Student: The target is YoeB, a bacterial endoribonuclease. Its sequence is: MTYVWDADAWSDYLYWQVQDRRTLKRINELLKDIARGAAQDTPHEGIGKPEALKHGLHDYWSRRISDEHRLIYKLVDDEIRIAACRYHYTP

The starting nanobody is: QWQLVESGGGLVQAGGSLRLSCTASGFTIRIANMGWYRQTAGNEREWVAFITSGGSTRYADSVKGRFTISRDNAKNTVYLQMNSLKPEDTAVYYCAAFDSETLEISWGQGTPVTVSS

Where is the site?

Tutor: It spans a target strand carrying Tyr3 and Trp5, and helical residues including Ala7, Asp8, Trp10, Leu14 and Asn28. All structures and binding effects here come from computation rather than measurement.

Student: Take F50L+R58F, in the binder's CDR2. Phe50 lies against target Ala7, Trp10, Ser11 and Leu14; Arg58 touches Ala7 and forms a salt bridge with Asp8.

Tutor: It underperforms badly in silico, with no reliable pose. Losing both a broad ring and a charge pair may explain that.

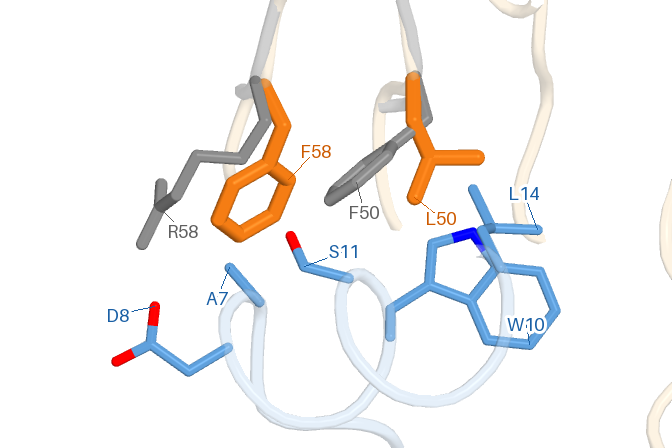
F50L+R58F overlaid on the baseline pose near target Asp8 and Trp10, with old side chains gray, new ones orange and target residues blue. Each close-up shows one of several predicted models, with close polar atoms joined by dashes; only those that persist from model to model count as bonds in the text.

Student: And N33R+F50I? Asn33, in CDR1, shares target Trp10 with Phe50.

Tutor: The calculation strongly disfavors it and finds no convincing placement. Arginine may crowd Trp10, while isoleucine lacks a flat face.

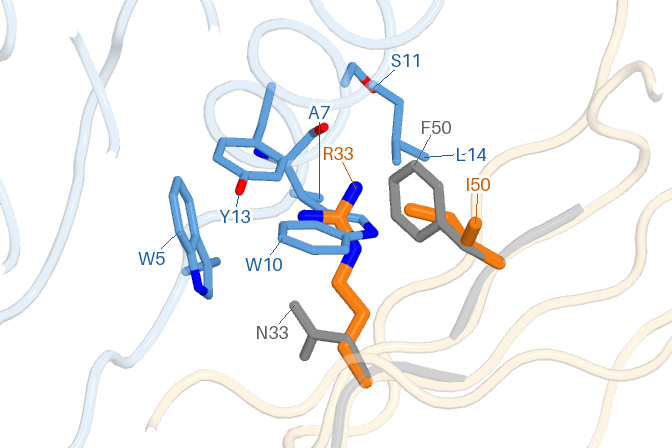
N33R+F50I on the baseline pose, near target Trp5, Trp10 and Leu14.

Student: What about F50Y+F98R? Phe98, in CDR3, also contacts target Trp10.

Tutor: It is predicted to weaken binding greatly. The pose is uncertain, but a hydroxyl or charge could be costly to bury here.

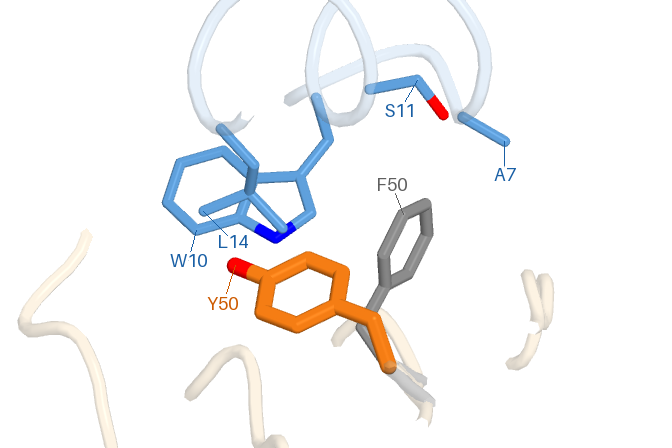
F50Y on the baseline pose, beside target Ala7, Trp10, Ser11 and Leu14.

Student: N33H+F50M also changes two neighbors of target Trp10.

Tutor: It underperforms severely, without a dependable pose. Perhaps flexible methionine cannot replace a rigid ring, or histidine fits poorly.

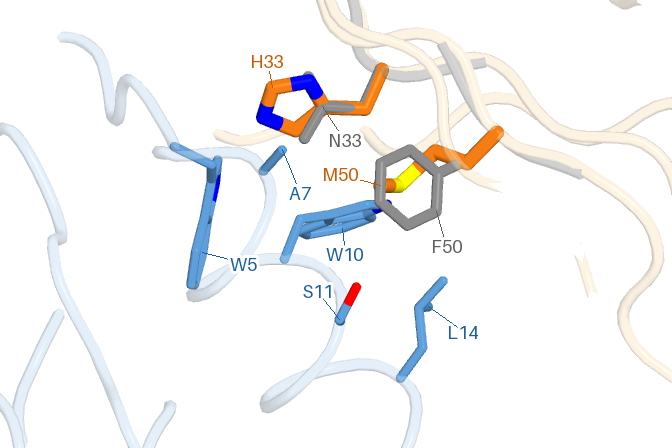
N33H+F50M on the baseline pose, around target Trp5 and Trp10.

Student: How about N33W+S100Y? Ser100, in CDR3, hydrogen-bonds to target Tyr3, backbone to backbone.

Tutor: This is predicted to be very harmful. No trustworthy pose emerges; two large rings may simply lack room.

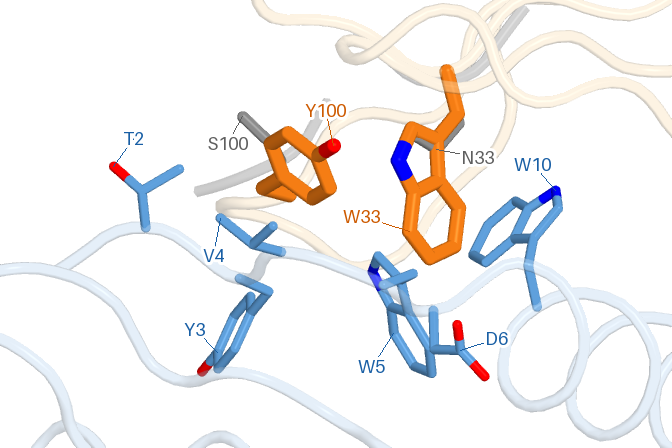
N33W+S100Y on the baseline pose, near target Tyr3, Trp5 and Trp10.

Student: And E101M+L103Q, in CDR3? Glu101 grazes the target's N-terminus, while Leu103 rests on its Tyr3, Asn28 and Leu31.

Tutor: The modelled interface deteriorates sharply. Met101 stays peripheral, Gln103 keeps only Asn28, and hydrogen bonds vanish from binder Tyr37 to target Gln17 and binder Ser100 to target Tyr3. Glutamine is probably too polar for this patch.

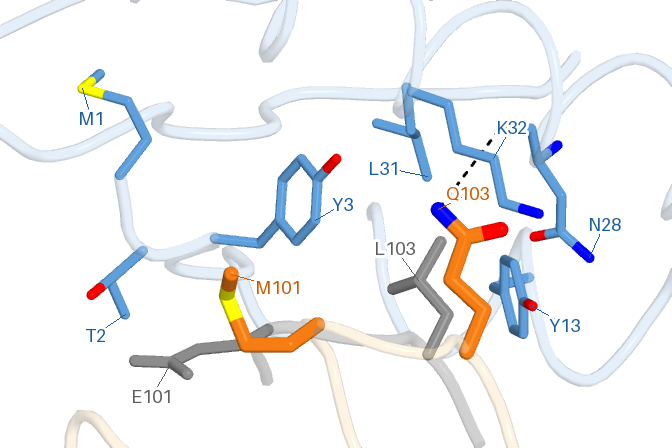
E101M+L103Q with target Met1, Tyr3, Asn28 and Leu31.

Student: What does N33P+S100N do at the contacts with target Trp10 and Tyr3?

Tutor: It outperforms the start in silico and becomes the baseline. Pro33 reaches both Trp5 and Trp10, while Asn100 packs against Tyr3 and bonds to its backbone. Binder Leu103 loses target Leu31 but gains a backbone hydrogen bond to Tyr13. Fuller coverage of the strand may be the benefit.

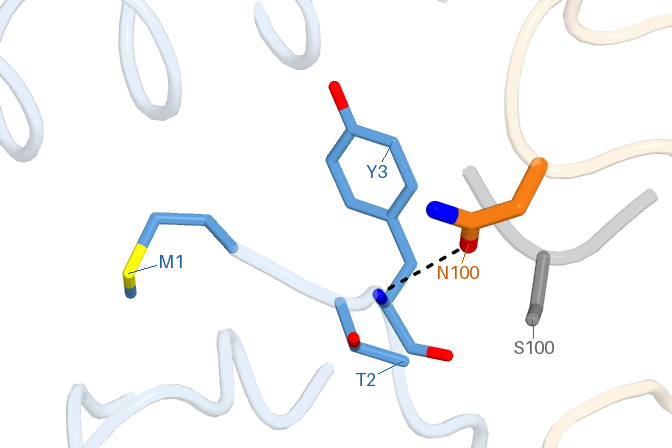
S100N beside target Met1, Thr2 and Tyr3.

Student: From there, P33V+F98I? Pro33 touches target Trp5 and Trp10; Phe98 now touches those plus Tyr3 and Tyr13.

Tutor: This mutant is heavily disfavored by the calculation. Val33 keeps both tryptophans, but Ile98 retains only Trp10, suggesting that spanning this aromatic cluster takes a ring.

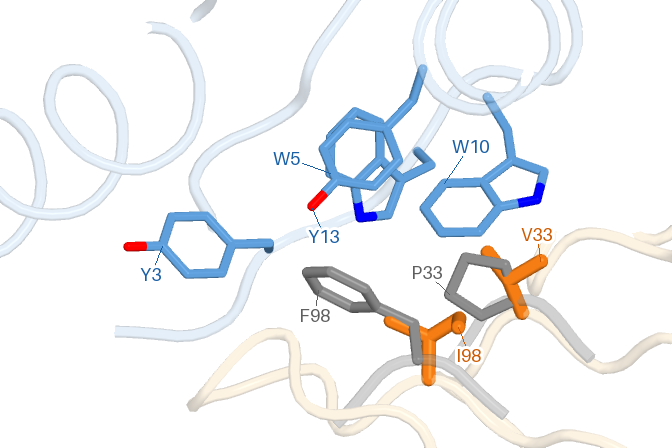
P33V+F98I among target Tyr3, Trp5, Trp10 and Tyr13.

Student: Consider L103F+I105M, in CDR3. Leu103 lies against target Tyr3, Asn28 and Lys32, and Ile105 against Gln17.

Tutor: The modelled interface improves, and both replacements join the baseline. Phe103 adds target Leu31, though leucine's backbone hydrogen bonds go. Met105 adds Trp10, and binder Asn100 bonds to target Trp5. Longer hydrophobic side chains plausibly fill the space better.

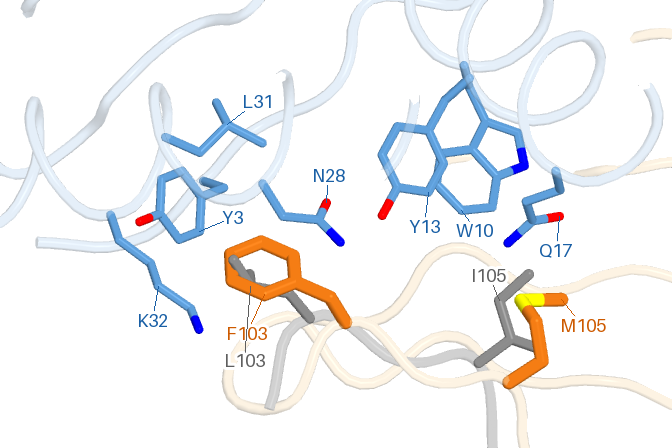
L103F+I105M with target Tyr3, Trp10, Gln17 and Leu31.

Student: R58V+F103V changes the partner of target Asp8 and the ring on Tyr3, Asn28, Leu31 and Lys32.

Tutor: It is predicted to weaken binding. Val103 keeps those neighbors, but Val58 only brushes the target, and binder Phe50 loses target Ala7 and Ser11. The missing salt bridge likely contributes.

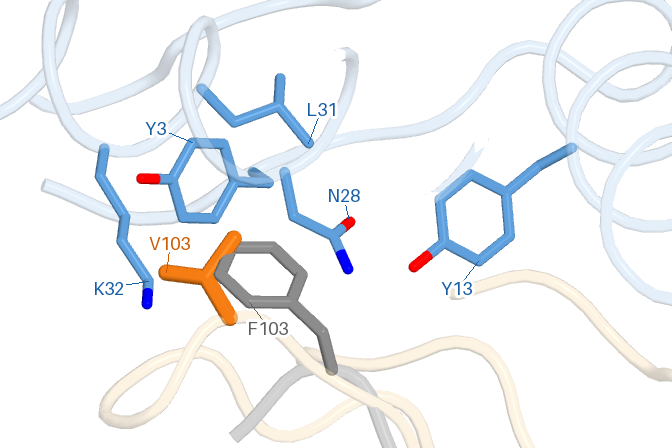
F103V facing target Tyr3, Asn28, Leu31 and Lys32.

Student: And R58Y+M105T? Arg58 pairs with target Asp8; Met105 meets Trp10 and Gln17.

Tutor: It greatly underperforms the baseline in silico, leaving the pose unresolved. Tyrosine cannot complement Asp8's charge, which is one possible cause.

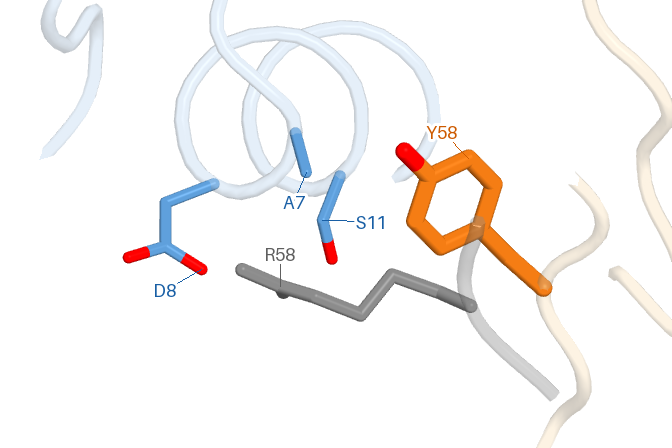
R58Y near target Ala7, Asp8 and Ser11.

Student: What of R58Y+F103N, which instead also alters the ring on target Tyr3 and Leu31?

Tutor: The calculation strongly disfavors it and settles on no clear pose. Presumably both charge pairing and hydrophobic packing suffer.

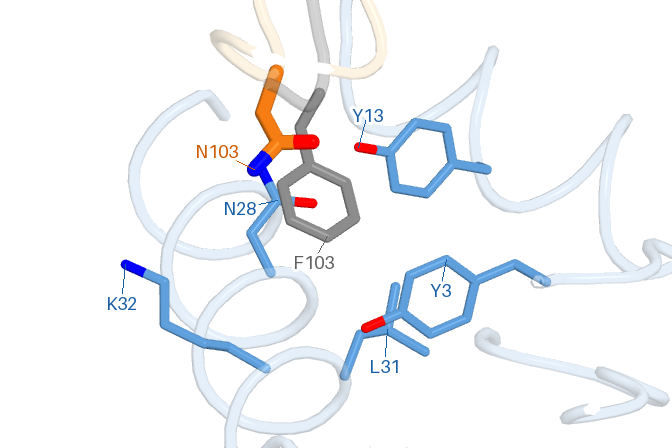
F103N near target Tyr3, Asn28 and Leu31.

Student: Then P33D+F103L, changing that ring and the proline on target Trp5 and Trp10?

Tutor: Predicted binding weakens drastically, with no credible pose. Leucine was workable earlier, so I suspect the charge beside the tryptophans.

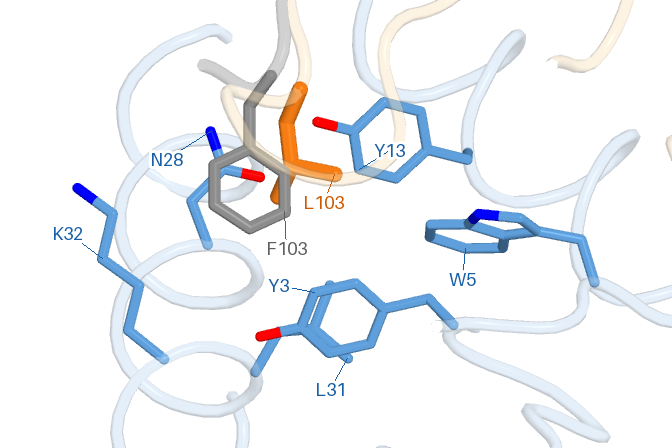
F103L on the baseline pose, near target Tyr3, Asn28 and Leu31.

Student: How does T52V+F98D fare? Thr52, in CDR2, touches target Ala7; Phe98 touches Trp5, Trp10 and Tyr13.

Tutor: It is predicted to be highly harmful. The placement is doubtful, but aspartate seems a poor match for aromatic neighbors.

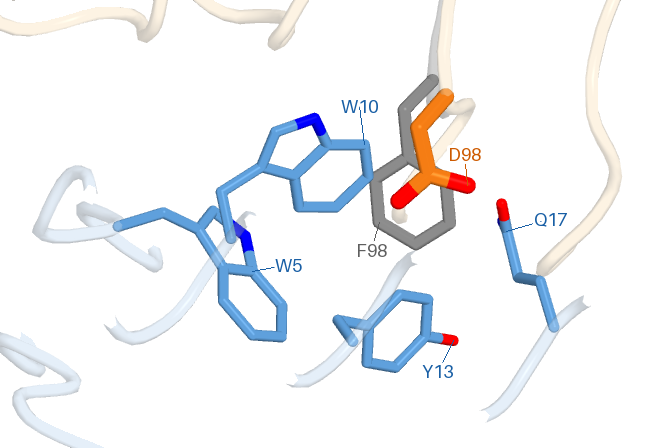
F98D on the baseline pose, among target Trp5, Trp10 and Tyr13.

Student: And R58F+N100W? Arg58 pairs with target Asp8, while Asn100 contacts Tyr3 and bonds to Trp5.

Tutor: It underperforms by a wide margin in silico and has no reliable pose. Losing the charge or crowding the strand could be responsible.

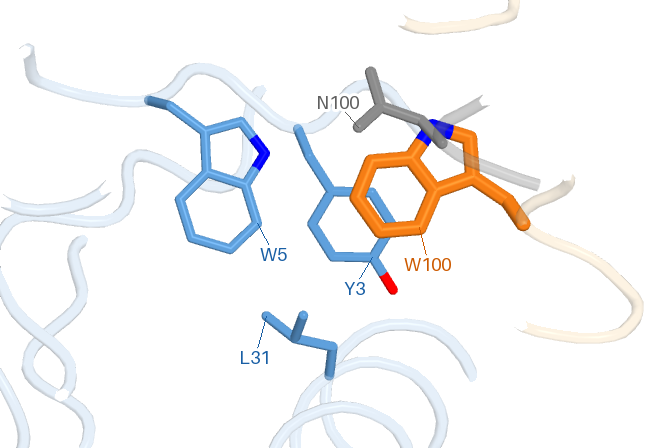
N100W beside target Tyr3, Trp5 and Leu31.

Student: What about F98W+M105T? Phe98 sits in the target's aromatic cluster, Met105 on its Trp10 and Gln17.

Tutor: The pair is predicted to be harmless but no real gain, so the baseline stays. Trp98 adds target Tyr3 and a hydrogen bond to Tyr13. Thr105 bonds to Gln17 but leaves Trp10, and binder Asn100 loses its Trp5 bond. Gains and losses may cancel.

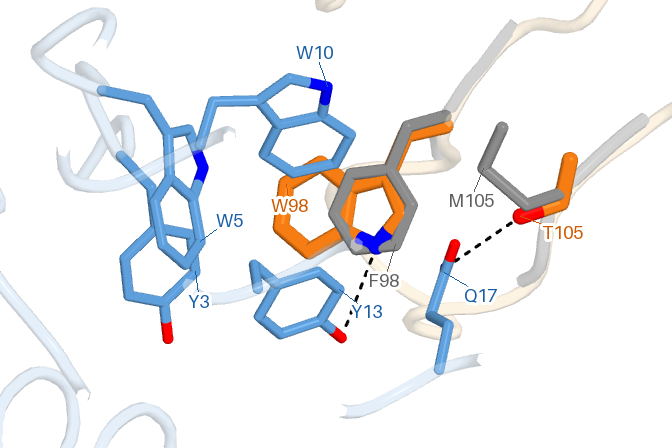
F98W+M105T with target Tyr3, Trp10, Tyr13 and Gln17.

Student: R58K+F103L revisits the salt bridge to target Asp8 and the packing around Leu31.

Tutor: The calculation disfavors it. Lys58 keeps the bridge and adds a hydrogen bond to target Ser11, but Leu103 misses Leu31. Reduced packing is a plausible cause, though lysine may share the blame.

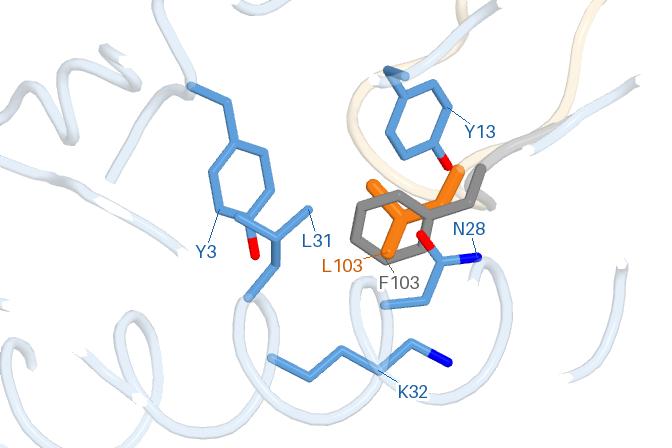
F103L facing target Tyr3, Asn28, Leu31 and Lys32.

Student: And P33N+N100Q? Pro33 contacts target Trp5 and Trp10; Asn100 contacts Tyr3 and Trp5.

Tutor: It is predicted to strengthen binding and becomes the baseline. Asn33 keeps both tryptophans. Gln100 still touches Tyr3 and bonds to its backbone instead of Trp5, while binder Phe98 loses Trp5. Glutamine's reach may suit the strand, but the contacts don't clearly explain the gain.

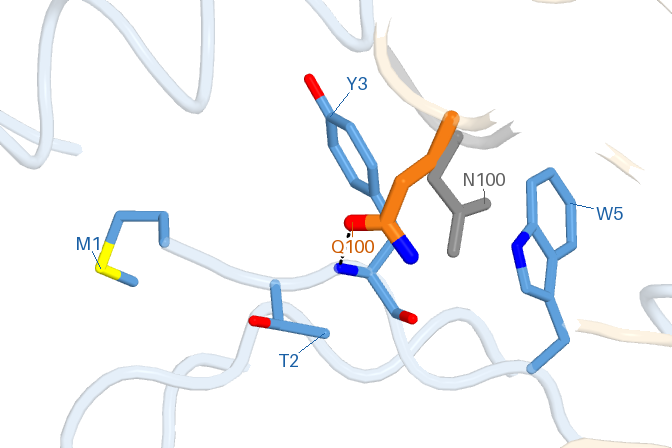
N100Q beside target Thr2, Tyr3 and Trp5.

Student: Which design ranks highest overall?

Tutor: That one, which far outperforms the start in silico. With Asn33 restored, it carries S100Q+L103F+I105M: QWQLVESGGGLVQAGGSLRLSCTASGFTIRIANMGWYRQTAGNEREWVAFITSGGSTRYADSVKGRFTISRDNAKNTVYLQMNSLKPEDTAVYYCAAFDQETFEMSWGQGTPVTVSS

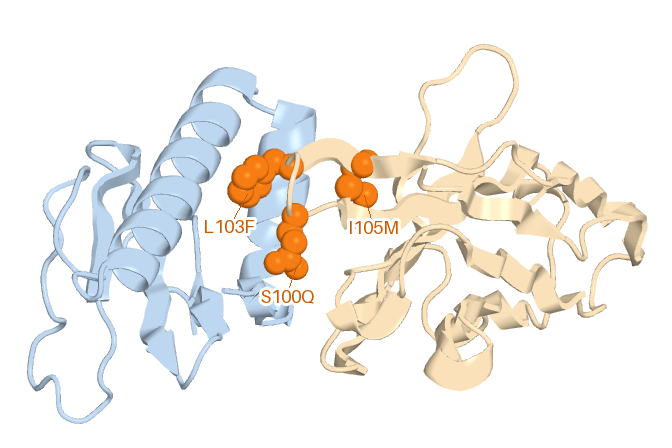
The final complex, with the target pale blue, the binder pale orange and side chains differing from the start as orange spheres.

Student: So what does this target want from a binder?

Tutor: The predictions favor aromatic rings around target Trp10: binder Phe50 and Phe98, with Trp98 tolerated alongside Thr105. They also favor a compact asparagine or proline at 33, Arg58 opposite target Asp8, Gln100 bonding to the backbone of target Tyr3, Phe103 reaching target Leu31, and Met105 spanning target Trp10 and Gln17.

They disfavor mutants with bulk or charge at 33, large rings at 100, no ring at 50 or 98, no positive charge at 58, or small or polar residues at 103. Because the replacements came in pairs, each single-position preference remains an inference.